User: The target is a DUF4440 domain-containing protein from Actinomycetota.

Target sequence: MNLNPLPLNPLPLNPTPLNPTPLNPTPLNPLQIDIHALAADFIANVETCNLEALAAMYAPDGIVNINAIGVDQPAAETFETLRAMHQRAESIRYEVLEVIPTASGYVQRHRLHVVVPQRGDTGPQHLVIPACLVVTLKDGLVARVDEYLDSSQIAPLFQR

Starting minibinder: GPTEEENRKLRELLEKFEKRALDKVRRDAAADGNADPDQVEARLASAQAFMAILAAFFLPPKN

This is the structural model for those sequences.
């Protein structure tokens, strides 16, 4: 592990501290993993429905929890939903806004774009779902994904 | 497009997820002796609404 040594002159650019203790006592990526590359691979596999590659990225007991459902479920159960969505959607695209490394993995902010064919009396529908993933890694594999999405953005389209 | 069997399988999957979510809300409320009934009802309704939205978006309407 490559920890930053404590500096002898700890004056930050916004200097309010009086203590010479270093400002980076813990590295942002203690996992020794290129977090941005992993996050990009993960969401690309979701976006292209590459379920074999996606499954290989999960720990064997990997779980997903989506806030609207609120329960831990085996990651493999979400693969069936993902396949079904790709069979029905005209396009699925993840607009990644931010990936923030954490001590145990990363947080991803994104907008999910789903375009589906016309159903009923309107043209193709384009859904934009803001979401945040909190991803926990274990031994370089995805151990859990906690997804927080705002489903209220799509509710008015279907309440008639 | 999806076959009738594929639609039936997706519907069964969504119903499975819904049941699991509702059961958890009810278990958590039972374990909390002071659970607010209005919050419990809101959580049940939220899970049901989310599943209904997915079904409406990806499945043909029921009769």
């Amino acid at each position: 592990m490559n920890l930053n040594p404590l500096p002898l002159n700890p004056l930050p650019l916004n200097p309010t501290p009086l203590n010479p203790t270093p400002l980076n006592p813990t590295p942002l990526n203690p996992l020794q993993i290129d977090i941005h590359a992993l996050a990009a691979d993960f969401i690309a596999n979701v976006e292209t429905c590459n379920l074999e590659a996606l499954a290989a990225m999960y720990a064997p007991d990997g779980i997903v929890n989506i806030n609207a459902i609120g329960v831990d479920q085996p990651a493999a159960e979400t693969f069936e939903t993902l396949r079904a969505m790709h069979q029905r959607a005209e396009s699925i695209r993840y607009e990644v806004l931010e990936v923030i490394p954490t001590a145990s993995g990363y947080v991803q902010r994104h907008r999910l774009h789903v375009v589906v064919p016309q159903r009923g009396d309107t043209g193709p529908q384009h859904l934009v779902i803001p979401a945040c993933l909190v991803v926990t890694l274990k031994d370089g594999l995805v151990a859990r994904v906690d997804e927080y999405l705002d489903s209220s953005q799509i509710a008015p389209l279907f309440q008639r | 497009g999806p076959t009738e069997e594929e639609n039936r399988k997706l519907r069964e999957l969504l119903e499975k997820f819904e049941k699991r979510a509702l059961d958890k809300v009810r278990r958590d409320a039972a374990a909390d002796g002071n659970a607010d009934p209005d919050q419990v009802e809101a959580r049940l309704a939220s899970a049901q609404a989310f599943m209904a939205i997915l079904a409406a978006f990806f499945l043909p309407p029921k009769n």

Model: All structures and binding effects described here are computed, not measured.

User: What does F17T do in the binder's first helix?

Model: It is expected to make little difference, so the starting design remains the running best. Binder Phe17 rests against target Glu77, whereas the smaller threonine meets target Ile69. Other contacts form and break, perhaps balancing out.

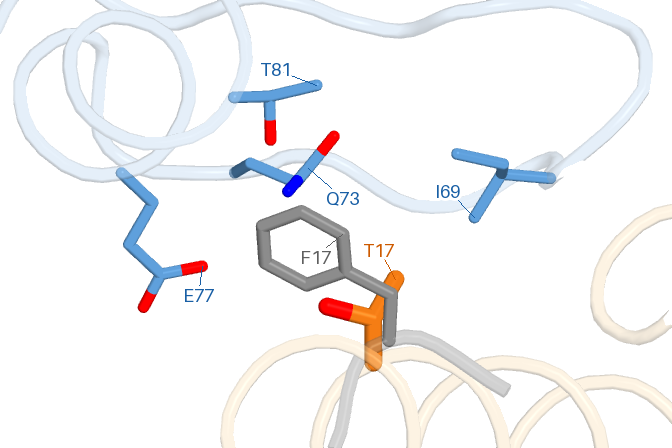
F17T, with the old side chain gray, the new one orange, and target Ile69, Gln73, Glu77 and Thr81 blue. In every panel, a dashed line is a polar contact in that particular model; the text follows the consensus of the predictions, so the two can differ.

User: And I53F, in the second helix?

Model: Predicted binding stays level, and the mutation is set aside. Binder Ile53 touches target Ile154, Ala155 and Phe158, while phenylalanine reaches target Leu127, Ile154 and Leu157. This looks like an even exchange of hydrophobic contacts.

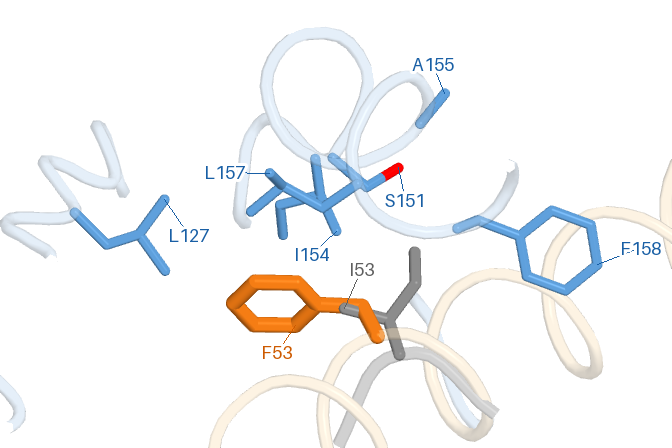
I53F beside target Leu127, Ser151, Ile154, Ala155, Leu157 and Phe158.

User: How does A47I fare in that helix?

Model: It is expected to help, and this candidate becomes the running best. Alanine grazes target Ala68, and isoleucine only adds a light touch on target Ile69. The benefit may be indirect: binder Arg43 gains a hydrogen bond to the backbone of target Asn67, and binder Phe17 reaches target Thr81.

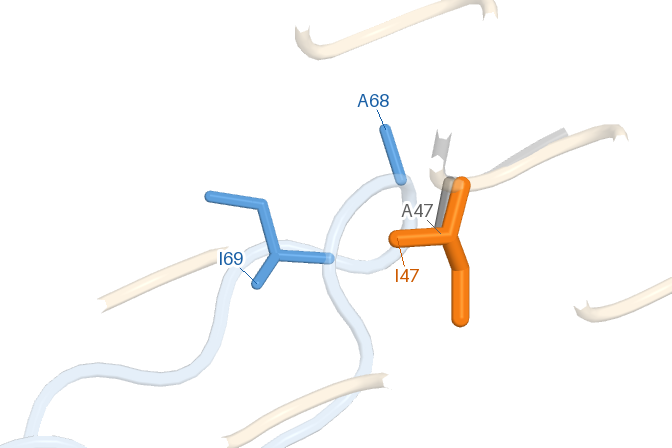
A47I with target Ala68 and Ile69.

User: What about F17E?

Model: This mutation is expected to hurt and is dropped. The ring lies against target Gln73, Glu77 and Thr81, which glutamate hardly reaches. Binder Lys16 also loses its salt bridge to target Glu77. A negative charge is probably unwelcome so close to that acidic residue.

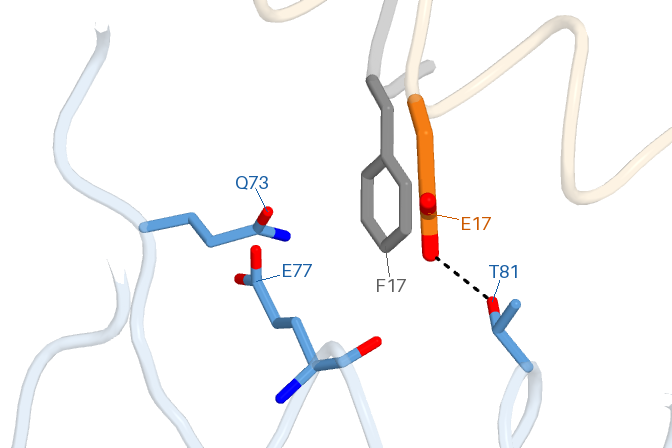
F17E near target Gln73, Glu77 and Thr81.

User: What if I53T and F57V are combined in the second helix?

Model: Together they are expected to help, and both join the running best. Binder position 53 trades target Ala155 for Ile154 while staying on Phe158. Binder Val57 keeps the backbone hydrogen bond to target Arg119 and the contact with Leu127, but here lacks the ring's contacts with target Val114, Val116 and Phe158. These changes do not explain the gain, and neither mutation can be credited alone.

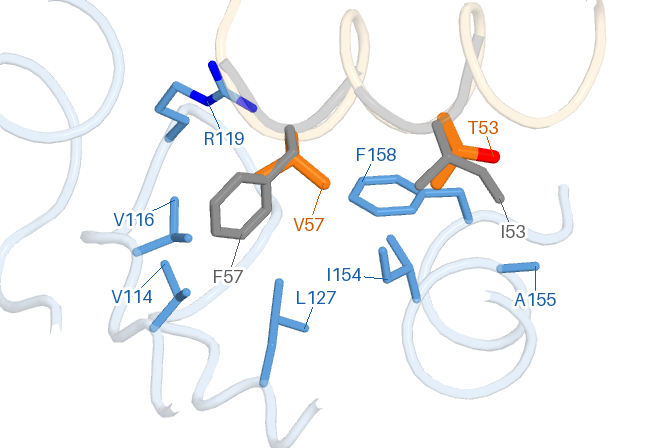
I53T and F57V among target Val114, Val116, Arg119, Leu127, Ile154, Ala155 and Phe158.

User: And L13F with F58I, one in each helix?

Model: The pair is expected to hurt badly, so neither is kept. In the running best, binder Leu13 sits on target Glu80 and Thr81, and binder Phe58 on target Met85 and Arg88. The candidate cannot be placed reliably on the target, so its contacts are unknown, and either mutation or both could be responsible.

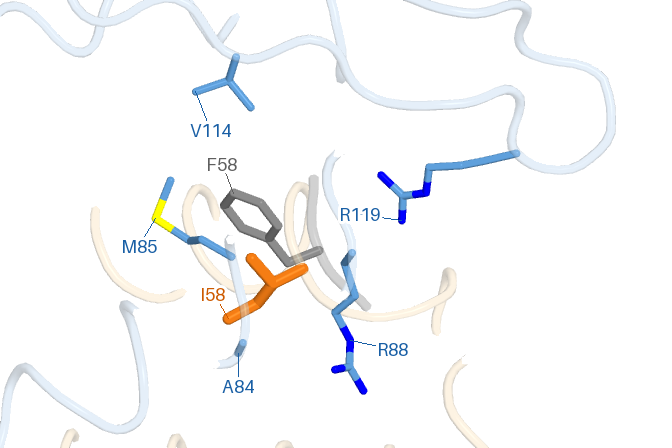
F58I with target Ala84, Met85, Arg88, Val114 and Arg119.

User: What happens with F17V?

Model: Valine is expected to help and is carried forward. It keeps the ring's contact with target Gln73 and exchanges target Glu77 for Ile69. Binder Ala21 also gains target Val71, and binder Phe50 gains target Leu149. With threonine neutral and glutamate harmful on earlier backgrounds, a small, fully nonpolar side chain seems the best match for this hydrophobic patch.

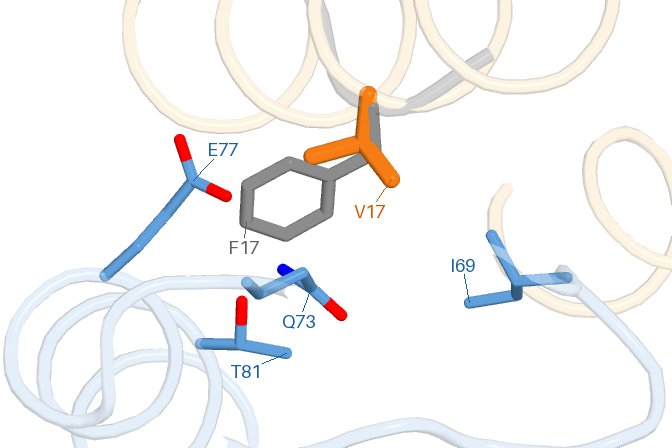
F17V beside target Ile69, Gln73, Glu77 and Thr81.

User: How about N7E, early in the first helix?

Model: It is expected to hurt, so asparagine stays. Binder Asn7 hydrogen-bonds to target Arg88, whereas glutamate finds no lasting partner despite its complementary charge. Binder Glu6 and Leu10 lose their contacts with that arginine too, suggesting that hydrogen-bond geometry matters more here than charge.

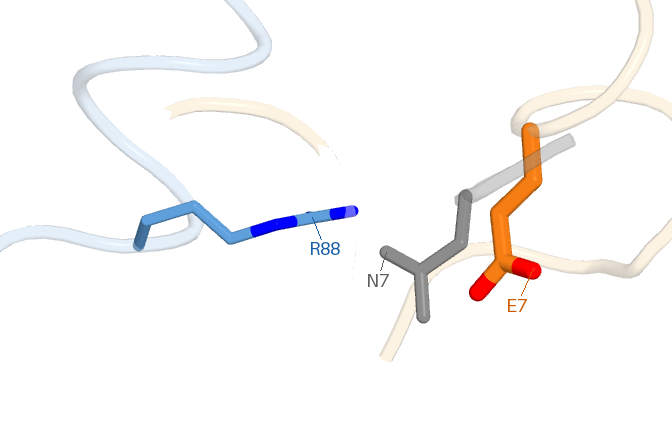
N7E with target Arg88.

User: What does F50V do in the second helix?

Model: It is expected to hurt a great deal and is discarded. Binder Phe50 spans target Ala68, Ile69, Leu149 and Ser151, of which valine retains only Ala68. The shorter side chain apparently cannot bridge these separate stretches of the target.

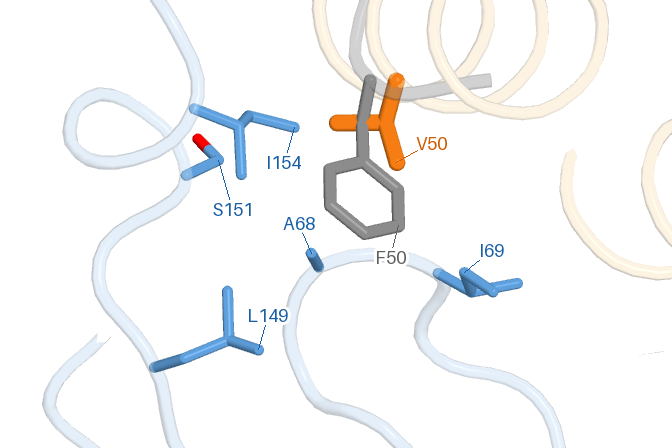
F50V among target Ala68, Ile69, Leu149, Ser151 and Ile154.

User: And K24N in the first helix, together with F50N?

Model: These are expected to hurt severely, leaving the running best unchanged. Binder Lys24 leans on target Val71, which asparagine merely brushes. Binder Asn50 touches target Ala68 and hydrogen-bonds to its backbone, but loses the ring's other partners. Given F50V, losing the ring is a plausible cause, though the share of K24N is unknown.

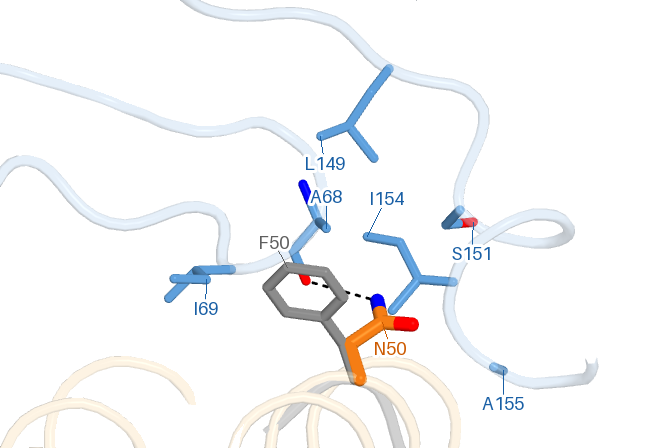
F50N with target Ala68, Ile69, Leu149, Ser151, Ile154 and Ala155.

User: What about L59F, in the loop after the second helix?

Model: No real change is expected, and leucine remains. The backbone hydrogen bond from binder Leu59 to target Arg119 gives way to a glancing contact with target Arg88. Binder Pro60 now meets target Arg119, while binder Glu6 loses its hydrogen bonds to the target, so gains and losses may cancel.

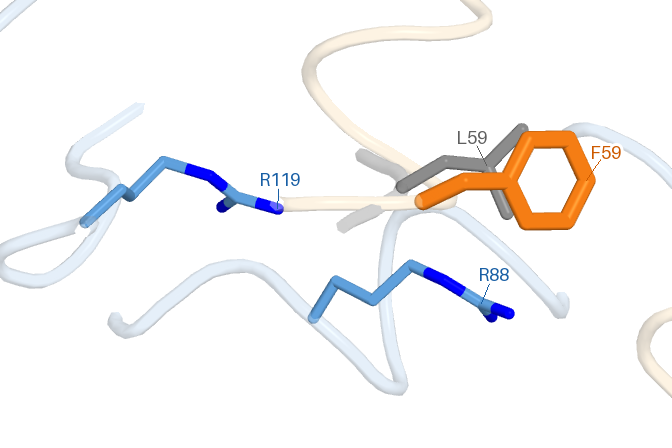
L59F near target Arg88 and Arg119.

User: How does a candidate with F50D and V57I do?

Model: The combination is expected to hurt greatly and is not retained. Binder Asp50 touches target Ala68 and hydrogen-bonds to Ser151, but gives up target Ile69 and Leu149. Binder Ile57 changes less, swapping target Val116 for Ile154. Replacing the ring with a charge is the likelier cause, although this candidate does not separate the two mutations.

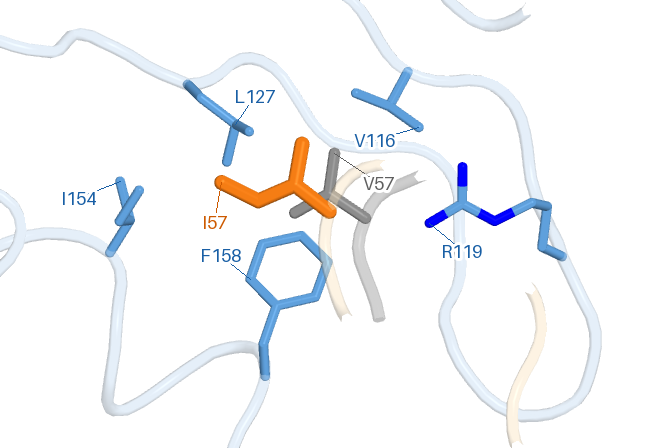
V57I beside target Val116, Arg119, Leu127, Ile154 and Phe158.

User: And E6D, in the first helix?

Model: The expected effect is neutral, so glutamate is kept. Both acids hydrogen-bond to target Gln87 and make a backbone hydrogen bond with target Arg88. The shorter one seems able to do the same job.

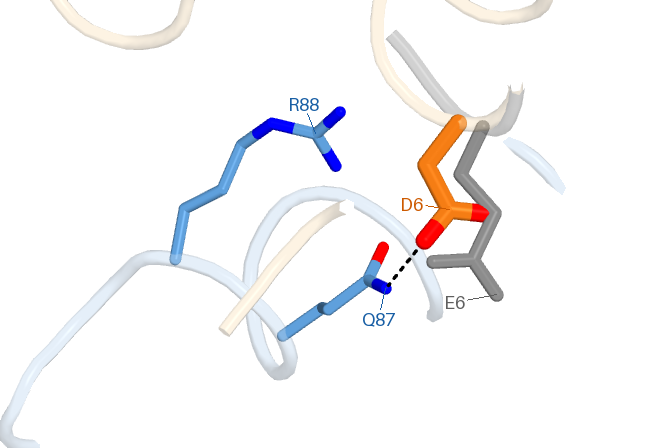
E6D with target Gln87 and Arg88.

User: What does T53L change?

Model: It is expected neither to help nor to hurt, and threonine stays. Leucine holds on to target Ile154 and trades target Phe158 for Ala155. As with I53F, extra hydrophobic bulk appears to add little here.

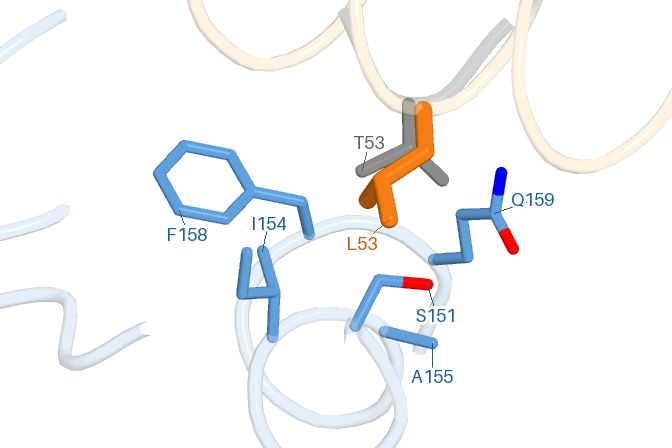
T53L among target Ser151, Ile154, Ala155, Phe158 and Gln159.

User: How about L10W, in the first helix?

Model: Predicted binding is about the same, so the running best stands. Binder Leu10 contacts target Ala84 and Arg88, and tryptophan extends to target Met85 and Thr81, hydrogen-bonding to the latter. However, binder Glu6 loses its hydrogen bonds and binder Lys16 its salt bridge, which may offset the broader contact.

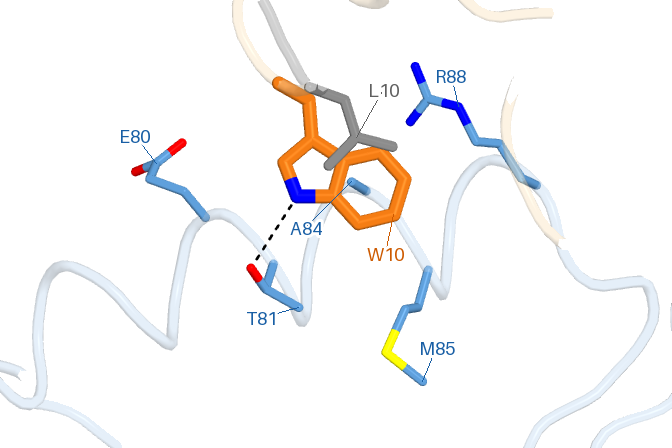
L10W with target Glu80, Thr81, Ala84, Met85 and Arg88.

User: And A56G, in the second helix?

Model: Little effect is expected, and alanine is retained. Glycine preserves the backbone hydrogen bond to target Arg119 but loses contact with target Phe158, suggesting that the alanine methyl contributes little.

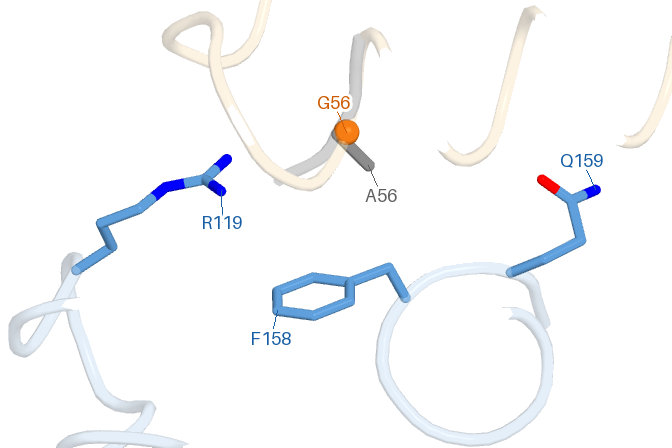
A56G near target Arg119, Phe158 and Gln159.

User: What happens with L10P?

Model: Proline is expected to hurt sharply and is left out. It keeps target Ala84 but contacts Glu80 in place of Arg88, and binder Pro2 and Glu6 also let go of that arginine. Proline lacks the backbone hydrogen that a helix needs for hydrogen bonding, so it probably distorts this end of the binder.

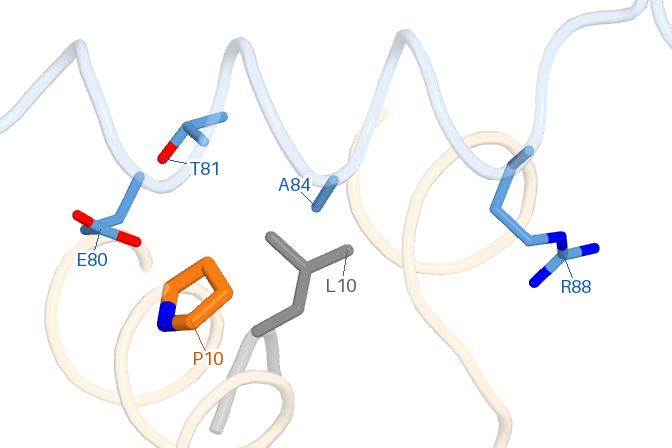
L10P beside target Glu80, Thr81, Ala84 and Arg88.

User: Which candidate is best overall?

Model: The one carrying F17V, A47I, I53T and F57V. It is predicted to bind far better than the starting design, and its interface is modelled with confidence.

Its sequence: GPTEEENRKLRELLEKVEKRALDKVRRDAAADGNADPDQVEARLASIQAFMATLAAVFLPPKN

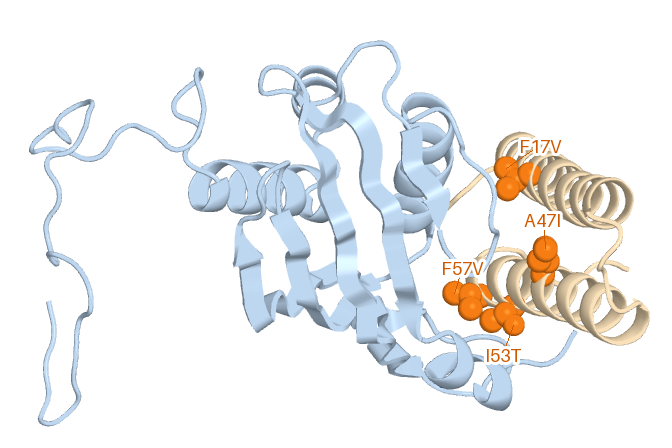
The whole final complex, with the target pale blue, the binder pale orange and the side chains that differ from the start as orange spheres.

User: What does this target want from a binder?

Model: The predictions favor a large aromatic side chain at binder position 50, where phenylalanine bridges target Ala68, Ile69, Leu149 and Ser151. Near target Ile69, they prefer a small nonpolar residue at binder position 17 and isoleucine over alanine at 47.

Around target Arg88, they favor the hydrogen bond from binder Asn7, supported by either acid at binder position 6 and a hydrophobic residue at 10. Binder Lys16 and Arg20 form salt bridges with target Glu77, though neither is varied here. Binder Leu13 and Phe58 are best retained, on the evidence of their joint replacement.

Toward target Leu127, Ile154 and Phe158, the compact binder pair Thr53 and Val57 is favored, while binder positions 56, 57 and 59 make backbone hydrogen bonds with target Arg119. Added bulk at binder positions 10, 53 or 59 brings no expected benefit. The binder changes that the predictions argue against are proline at 10, glutamate at 7 or 17, and a small or polar replacement for Phe50.